User: The target is a bacterial HEPN domain-containing protein, possibly just one domain of it, and the binder is an 83-residue minibinder.

Target: MAKLAQAWQRSSREDFKVAKSLFDNKHYAYCLFFCHLAVEKALKRIYLLRQQKLPPFVHNLVRIADESGLQLDNALRMDLQELTTFNIKARYEIVKAQFHRQANKSYTQKWPTRSTEILNLLKKAR

Starting binder: MEEKKNFLLDYAQLRMQLDMYADDIAEEIKKKYNLSDEEYAEFSYRLEVLTDELLRKFKASGPGDISKALEEAQKAIEEFVKQ

The predicted pose of the binder on its target:
Amino acid sequence: MAKLAQAWQRSSREDFKVAKSLFDNKHYAYCLFFCHLAVEKALKRIYLLRQQKLPPFVHNLVRIADESGLQLDNALRMDLQELTTFNIKARYEIVKAQFHRQANKSYTQKWPTRSTEILNLLKKAR
Amino acid sequence: MEEKKNFLLDYAQLRMQLDMYADDIAEEIKKKYNLSDEEYAEFSYRLEVLTDELLRKFKASGPGDISKALEEAQKAIEEFVKQ
Repeated sequence: MAKLAQAWQRSSREDFKVAKSLFDNKHYAYCLFFCHLAVEKALKRIYLLRQQKLPPFVHNLVRIADESGLQLDNALRMDLQELTTFNIKARYEIVKAQFHRQANKSYTQKWPTRSTEILNLLKKAR
Repeated sequence: MEEKKNFLLDYAQLRMQLDMYADDIAEEIKKKYNLSDEEYAEFSYRLEVLTDELLRKFKASGPGDISKALEEAQKAIEEFVKQ
């Protein structure tokens, strides 16, 4: 339990560093995918700590957060909903092409900042 | 010697491909063996640990052998699935 929570925290931090590097190198779609990965692992850690059992293996961030017992305000819920789509869009070839076009600098630039805020919030959650 | 300027992108692409492949495999195994949700989660997180190790090895190898790294990763996943 404690080892897995620590591993998820470390992996979340590593994924987010990659996300920021991808943004700096103008690989915006991949930046968004790694933002999802970082937040997902942070939420899985919260779930594990609160419920003392393995979280469900899903990519739906709102499901993980809700089932962990974390209370989401509307803004955070909407952010987690949108972050969830980044994983889904990357998986499907047809949607993937559209996702790469949608993920330009203007759209993507807010997500490293929002992800930082979310990750800090999750770090403090009890 | 491979082009080294976009190693970050190569790593990101490899990670995404392996995550997708591993998730597809886990879903196939869940259906084939009718795994409970708990069994599915345990299998999937063990597979996630494997893929993280494979990606870490790729990152440590440096640029040059992306095709070999992908082949090794797919082989390791196939071997794990036979469990």

Where does the binder sit?

Advisor: Its first helix lies across the target's Leu22, Tyr30, Phe33 and Phe34, reaching His59 and Arg91. Its second helix meets the target's Trp8 and the loop from Leu54 to Phe57. Every structure and binding outcome here is computed rather than measured.

User: Is the variant with Q13K, R15K, M16V and Y33K predicted to bind worse than the start?

Advisor: No, far better, and it becomes the template for further changes. In the first helix, Val16 keeps methionine's contacts with the target's Tyr30 and Phe33 and trades Ala90 for Ile94, so a compact branched side chain may suit this hydrophobic patch. Lys13 loses a hydrogen bond to the target's Tyr30, Lys15 loses a salt bridge to its Asp15, and Lys33 makes no lasting contact. Binder Glu48 gains a salt bridge to the target's Lys44. No single change can take the credit.

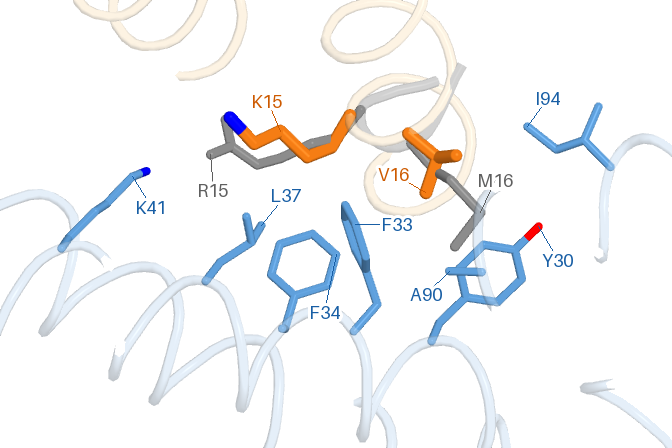
R15K and M16V near the target's Tyr30, Phe33 and Phe34, with old side chains gray, new ones orange and target residues blue. The close-ups each come from a single predicted structure, whose polar contacts are dashed; only those that persist from model to model count as bonds in the text.

User: Do D19K, D23T, E42R and E48F make a better binder in the predictions?

Advisor: No, a worse one, so the template stays. Thr23 loses aspartate's hydrogen bond to the target's His59 and salt bridge to Arg91. Phe48 trades bonds to the target's Trp8 and Lys44 for contact with Phe57, while Lys19 brings positive charge near its Lys41. Removing acids beside these basic residues may be the cost.

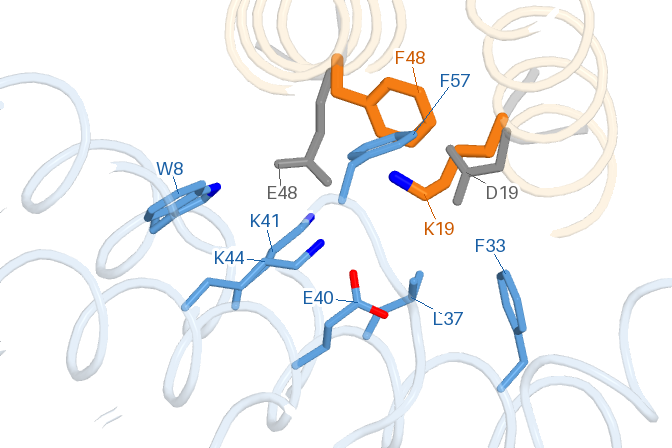
E48F and D19K near the target's Trp8, Lys41, Lys44 and Phe57.

User: Would A12M, K15E, E48Q and K59Q hurt the predicted grip?

Advisor: Yes, severely, and they are dropped. The binder cannot be placed reliably, so there are no new contacts to read. In the template, Ala12 nestles against the target's Leu22, Tyr30 and Phe34. Methionine might not fit there, but that is only a guess.

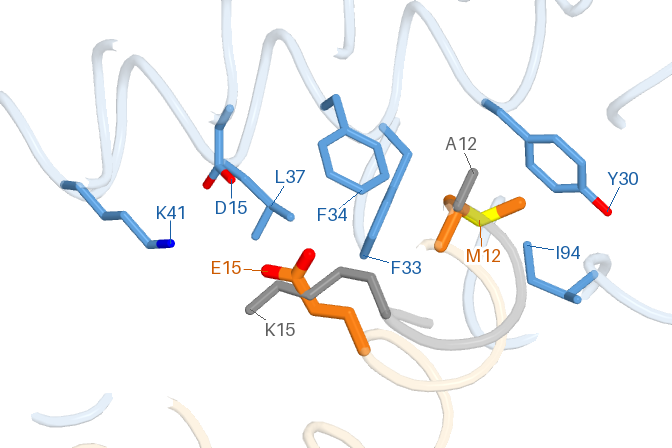
K15E and A12M near the target's Asp15, Tyr30 and Phe34.

User: Is the L9N, A41Q variant expected to bind worse?

Advisor: No, about equally, and the template stays. Asn9 still touches the target's His27 and Tyr30, so leucine seems dispensable there. On the second helix, Gln41 reaches the target's Leu54 and Pro56, a loop that alanine only grazes, without evident benefit.

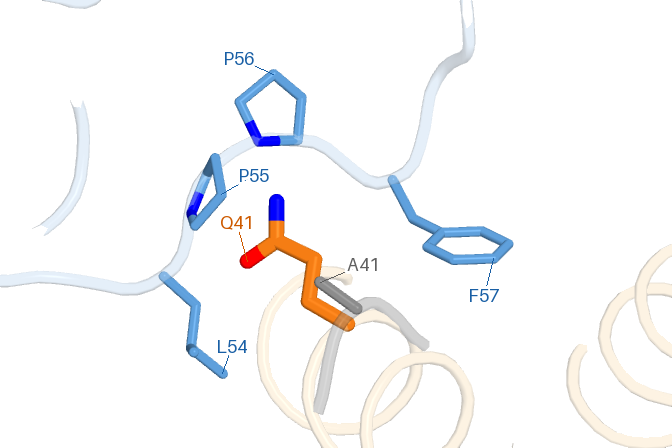
A41Q beside the target's loop from Leu54 to Phe57.

User: Do L9F and E48I improve predicted binding?

Advisor: No, they weaken it and are left behind. Phe9 meets the same target residues as leucine. Ile48 leans on the target's Phe57 but cannot bond to Trp8 or Lys44. A bulky hydrophobic group may sit poorly near that lysine, though Phe9 could also be responsible.

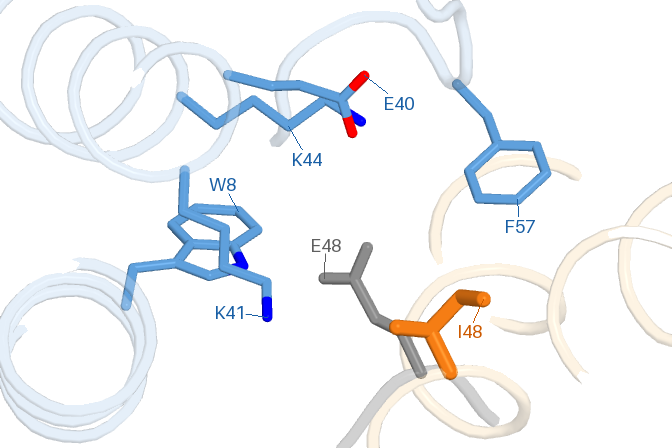
E48I near the target's Trp8, Lys44 and Phe57.

User: Would K15N, D23Y, A41L and Y45F loosen the modelled grip?

Advisor: Yes, so the template stays. Tyr23 contacts the target's Phe57, Val58 and His59 but forfeits the Arg91 salt bridge. Phe45, lacking a hydroxyl, loses the hydrogen bond to the backbone of the target's Pro56. The shorter Asn15 no longer reaches the target's Leu37. The added contacts, including Leu41 against that proline, apparently fail to compensate.

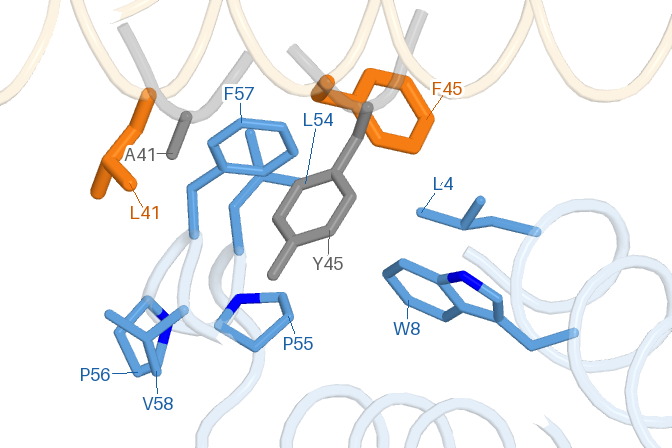
Y45F and A41L near the target's Trp8, Leu54 and Pro56.

User: Is the M20A, K82N variant a weaker binder in the predictions?

Advisor: No, roughly equivalent, and the template is unchanged. Ala20 gives up most of methionine's contact with the target's Arg91, suggesting that contact adds little. Position 82, in the third helix, stays clear of the target.

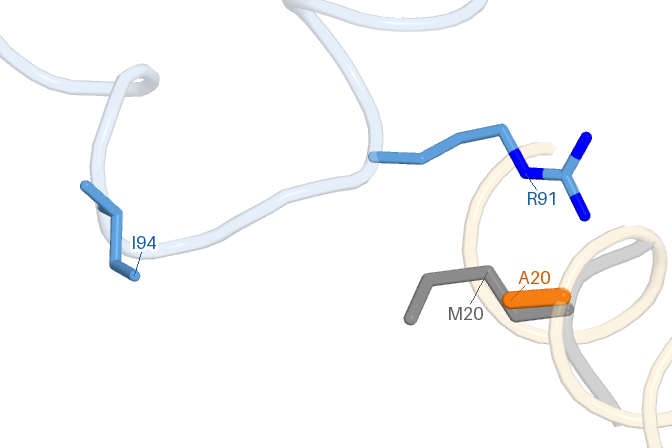
M20A near the target's Arg91 and Ile94.

User: Do N6Q, A12Q, D23N and R56A make a better predicted binder?

Advisor: No, a far worse one, which is discarded. Gln12 loses alanine's snug fit and only brushes the target's Phe34, again hinting at limited room. Asn23 has aspartate's shape without its charge, and the bonds to the target's His59 and Arg91 disappear. Ala56 also loses a salt bridge to the target's Glu14, so the blame cannot be narrowed down.

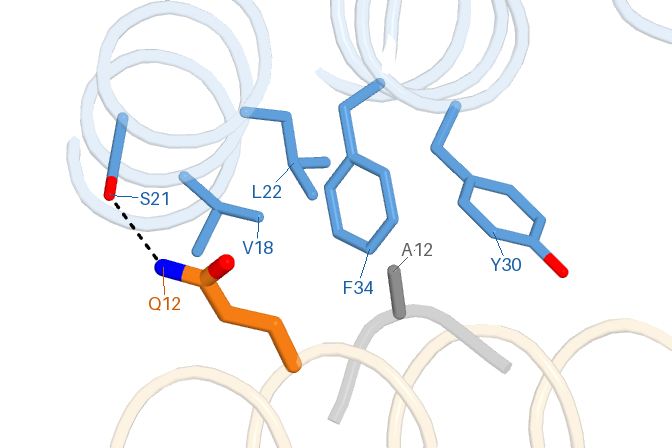
A12Q near the target's Leu22, Tyr30 and Phe34.

User: Would A41L, S44I, V49A and R56K hurt binding?

Advisor: No, it is expected to hold steady, and the template stays. Leu41 and Ile44 put more hydrophobic bulk against the target's Leu54, Pro56 and Phe57, for no net gain. Lys56 loses the salt bridge to the target's Glu14, which thus looks expendable, although a new one between binder Asp19 and target Arg91 may offset it.

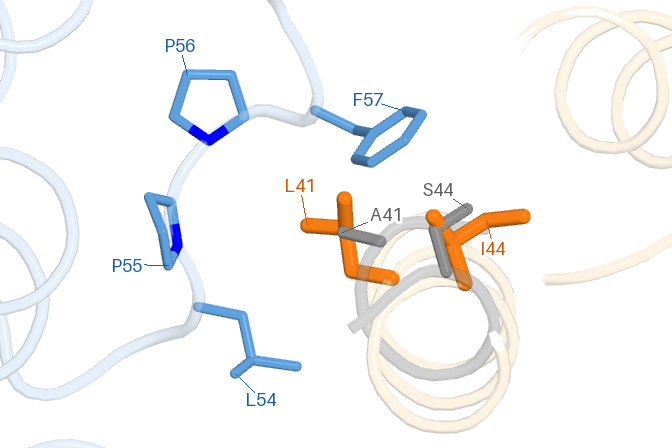
A41L and S44I beside the target's Leu54, Pro56 and Phe57.

User: Is the K5S, Y11A variant predicted to bind worse?

Advisor: No, better, and it becomes the new template. Near the start of the first helix, Lys5 has no lasting contact, whereas Ser5 touches the target's Asn25 and forms side-chain and backbone hydrogen bonds with His27. A short polar residue seems to suit this edge. Ala11 gives up tyrosine's contacts with the target's Val18 and Phe34, yet removing the ring might let the helix settle. Neither change is tested alone.

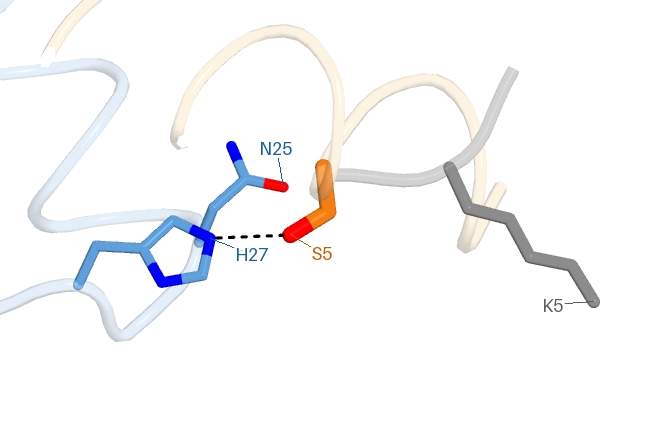
K5S near the target's Asn25 and His27, with the old binder laid onto the new pose.

User: Do D23Y and E42R strengthen predicted binding?

Advisor: No, they weaken it greatly and are not kept. Arg42 touches the target's Leu54 just as glutamate does. Tyr23 lies against the target's Phe57, Val58 and His59 but loses the His59 hydrogen bond and Arg91 salt bridge. That is the likelier cause, though the charge reversal at 42 may contribute.

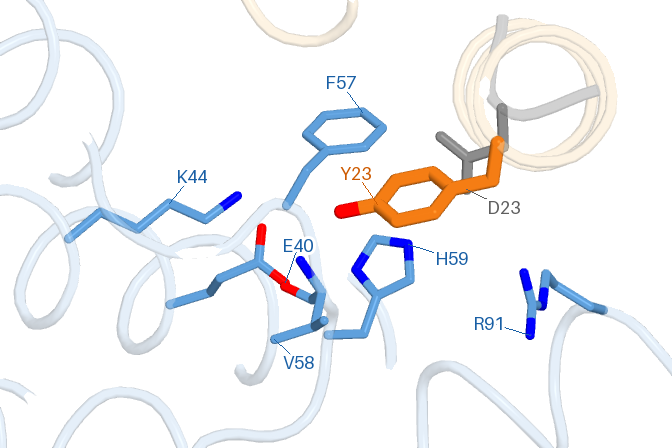
D23Y near the target's Phe57, Val58, His59 and Arg91.

User: Would L9S, V16T, A41E and Y45F weaken the computed grip?

Advisor: Yes, and the template stays. Thr16 puts a hydroxyl in a hydrophobic patch and loses the target's Ala90 and Ile94. Ser9 no longer reaches the target's Tyr30. Phe45 keeps the target's Leu4 and Trp8 but lets go of Lys44 and the loop, including the Pro56 hydrogen bond. Any of these losses could matter.

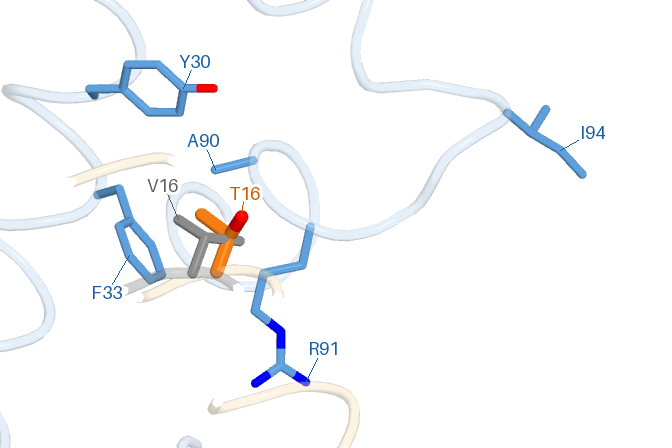
V16T near the target's Tyr30, Phe33, Ala90 and Ile94.

User: Is the variant with A12G, M20K, R46K and E48G expected to be worse?

Advisor: No, about the same, so the template stands. Gly12 only skims the target's Tyr30 and Phe34, suggesting that position tolerates shrinking better than growing. Gly48 loses the bonds to the target's Trp8 and Lys44 at no net cost. The earlier setbacks involving position 48 therefore probably reflect the side chains introduced, or accompanying changes, more than the missing glutamate.

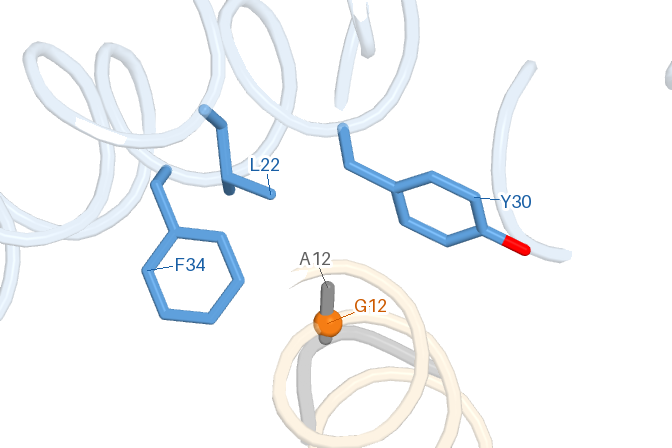
A12G near the target's Leu22, Tyr30 and Phe34.

User: Do D19S and E27L make a better binder in the modelling?

Advisor: No, a worse one, and both are dropped. Asp19 only grazes the target's Phe33, Leu37 and Arg91, and neither new residue makes lasting contact. Binder residues Ser5, Lys15 and Val16 lose some contact, perhaps through a small helix shift, but the contacts offer no clear explanation.

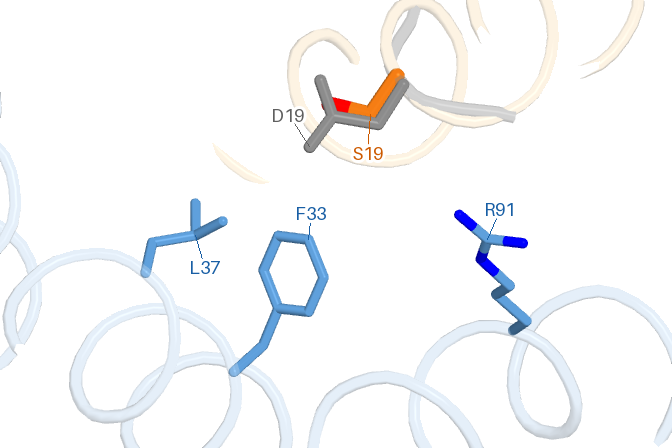
D19S near the target's Phe33, Leu37 and Arg91.

User: Would L8E, Q17N, E42Q and Y45W hurt predicted binding?

Advisor: Yes, badly, so the template stays. Glu8 forms hydrogen bonds to the target's Ser21 and Asn25 but gives up leucine's hydrophobic contact with Leu22. Trp45 touches the target's Trp8 and Leu54, losing tyrosine's fit against Pro55 and Phe57 and its bond to Pro56. Both helices plausibly lose their seating.

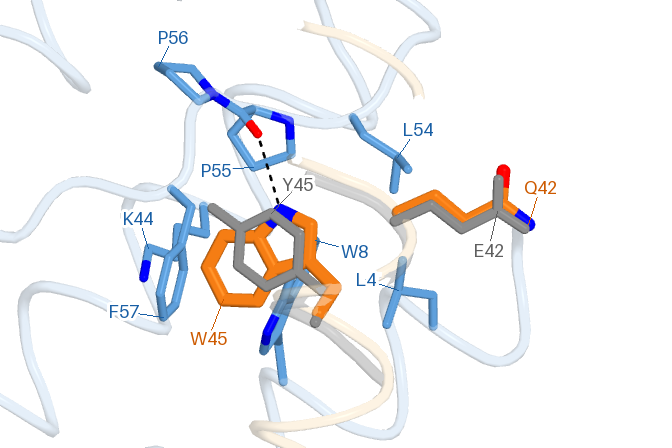
Y45W and E42Q near the target's Trp8, Leu54, Pro56 and Phe57.

User: Is the S5K, M20L, D23R, L55D variant predicted to be weaker?

Advisor: Yes, and it is set aside. Lys5 loses serine's hydrogen bonds to the target's His27. Arg23 replaces attraction to the target's Arg91 with like charge, while Asp55 leaves the target's Phe34 and sits near its acidic Asp15. Repulsion at either spot could contribute. Leu20 keeps methionine's contact.

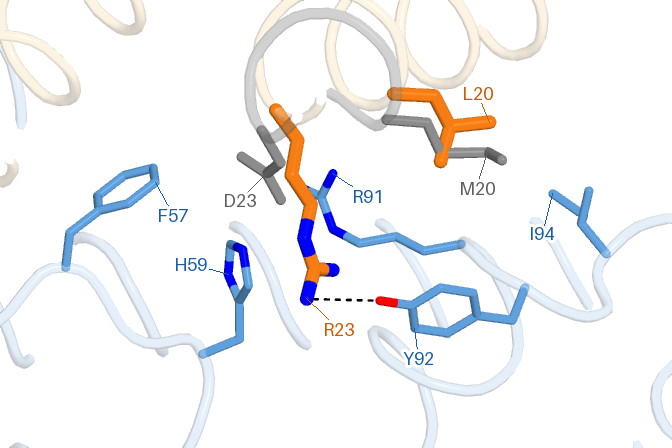
D23R and M20L near the target's His59 and Arg91.

User: Do E72D and E79D improve the predicted binding?

Advisor: No, it is essentially the same, and the template stays. Both are third-helix positions with no lasting target contact, and both keep their charge, so little effect makes sense.

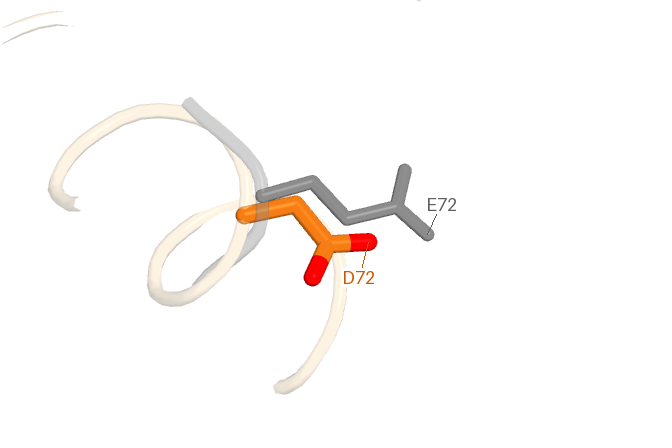
E72D, with no target residue close enough to be drawn.

User: Which design comes out best overall?

Advisor: The template carrying K5S, Y11A, Q13K, R15K, M16V and Y33K. It is predicted to bind far better than the start, with a confidently modelled interface.

Final binder: MEEKSNFLLDAAKLKVQLDMYADDIAEEIKKKKNLSDEEYAEFSYRLEVLTDELLRKFKASGPGDISKALEEAQKAIEEFVKQ

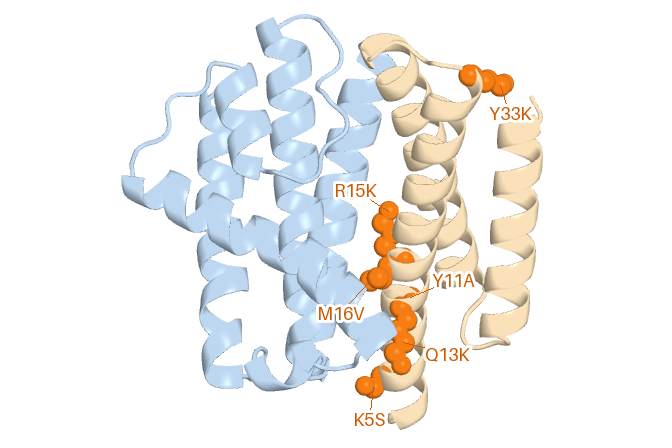
The whole final complex, with the target pale blue, the binder pale orange and side chains that differ from the start as orange spheres.

User: What does this target want from a binder?

Advisor: Since changes always come in groups, these preferences are inferences. Along the first helix, the predictions favor hydrophobic Leu8, small Ala12 and compact Val16 against the target's patch of Leu22, Tyr30, Phe33 and Phe34, with Lys15 lying alongside. Polar contacts flank them: Ser5 bonds to the target's His27, and Asp23 to its His59 and Arg91. On the second helix they favor Tyr45, whose ring fits between the target's Trp8 and Phe57 and which bonds to the loop backbone.

Every variant replacing binder Asp19, Asp23, Glu42 or Tyr45 is predicted to bind worse, though the contacts say little about why for 19 and 42. The predictions also argue against long side chains at binder position 12, bulky hydrophobic ones at 48, and like charges facing the target's Arg91 or Asp15. Binder positions 20, 41 and 44 and the third-helix positions tried look more forgiving, but changing them brings no predicted gain.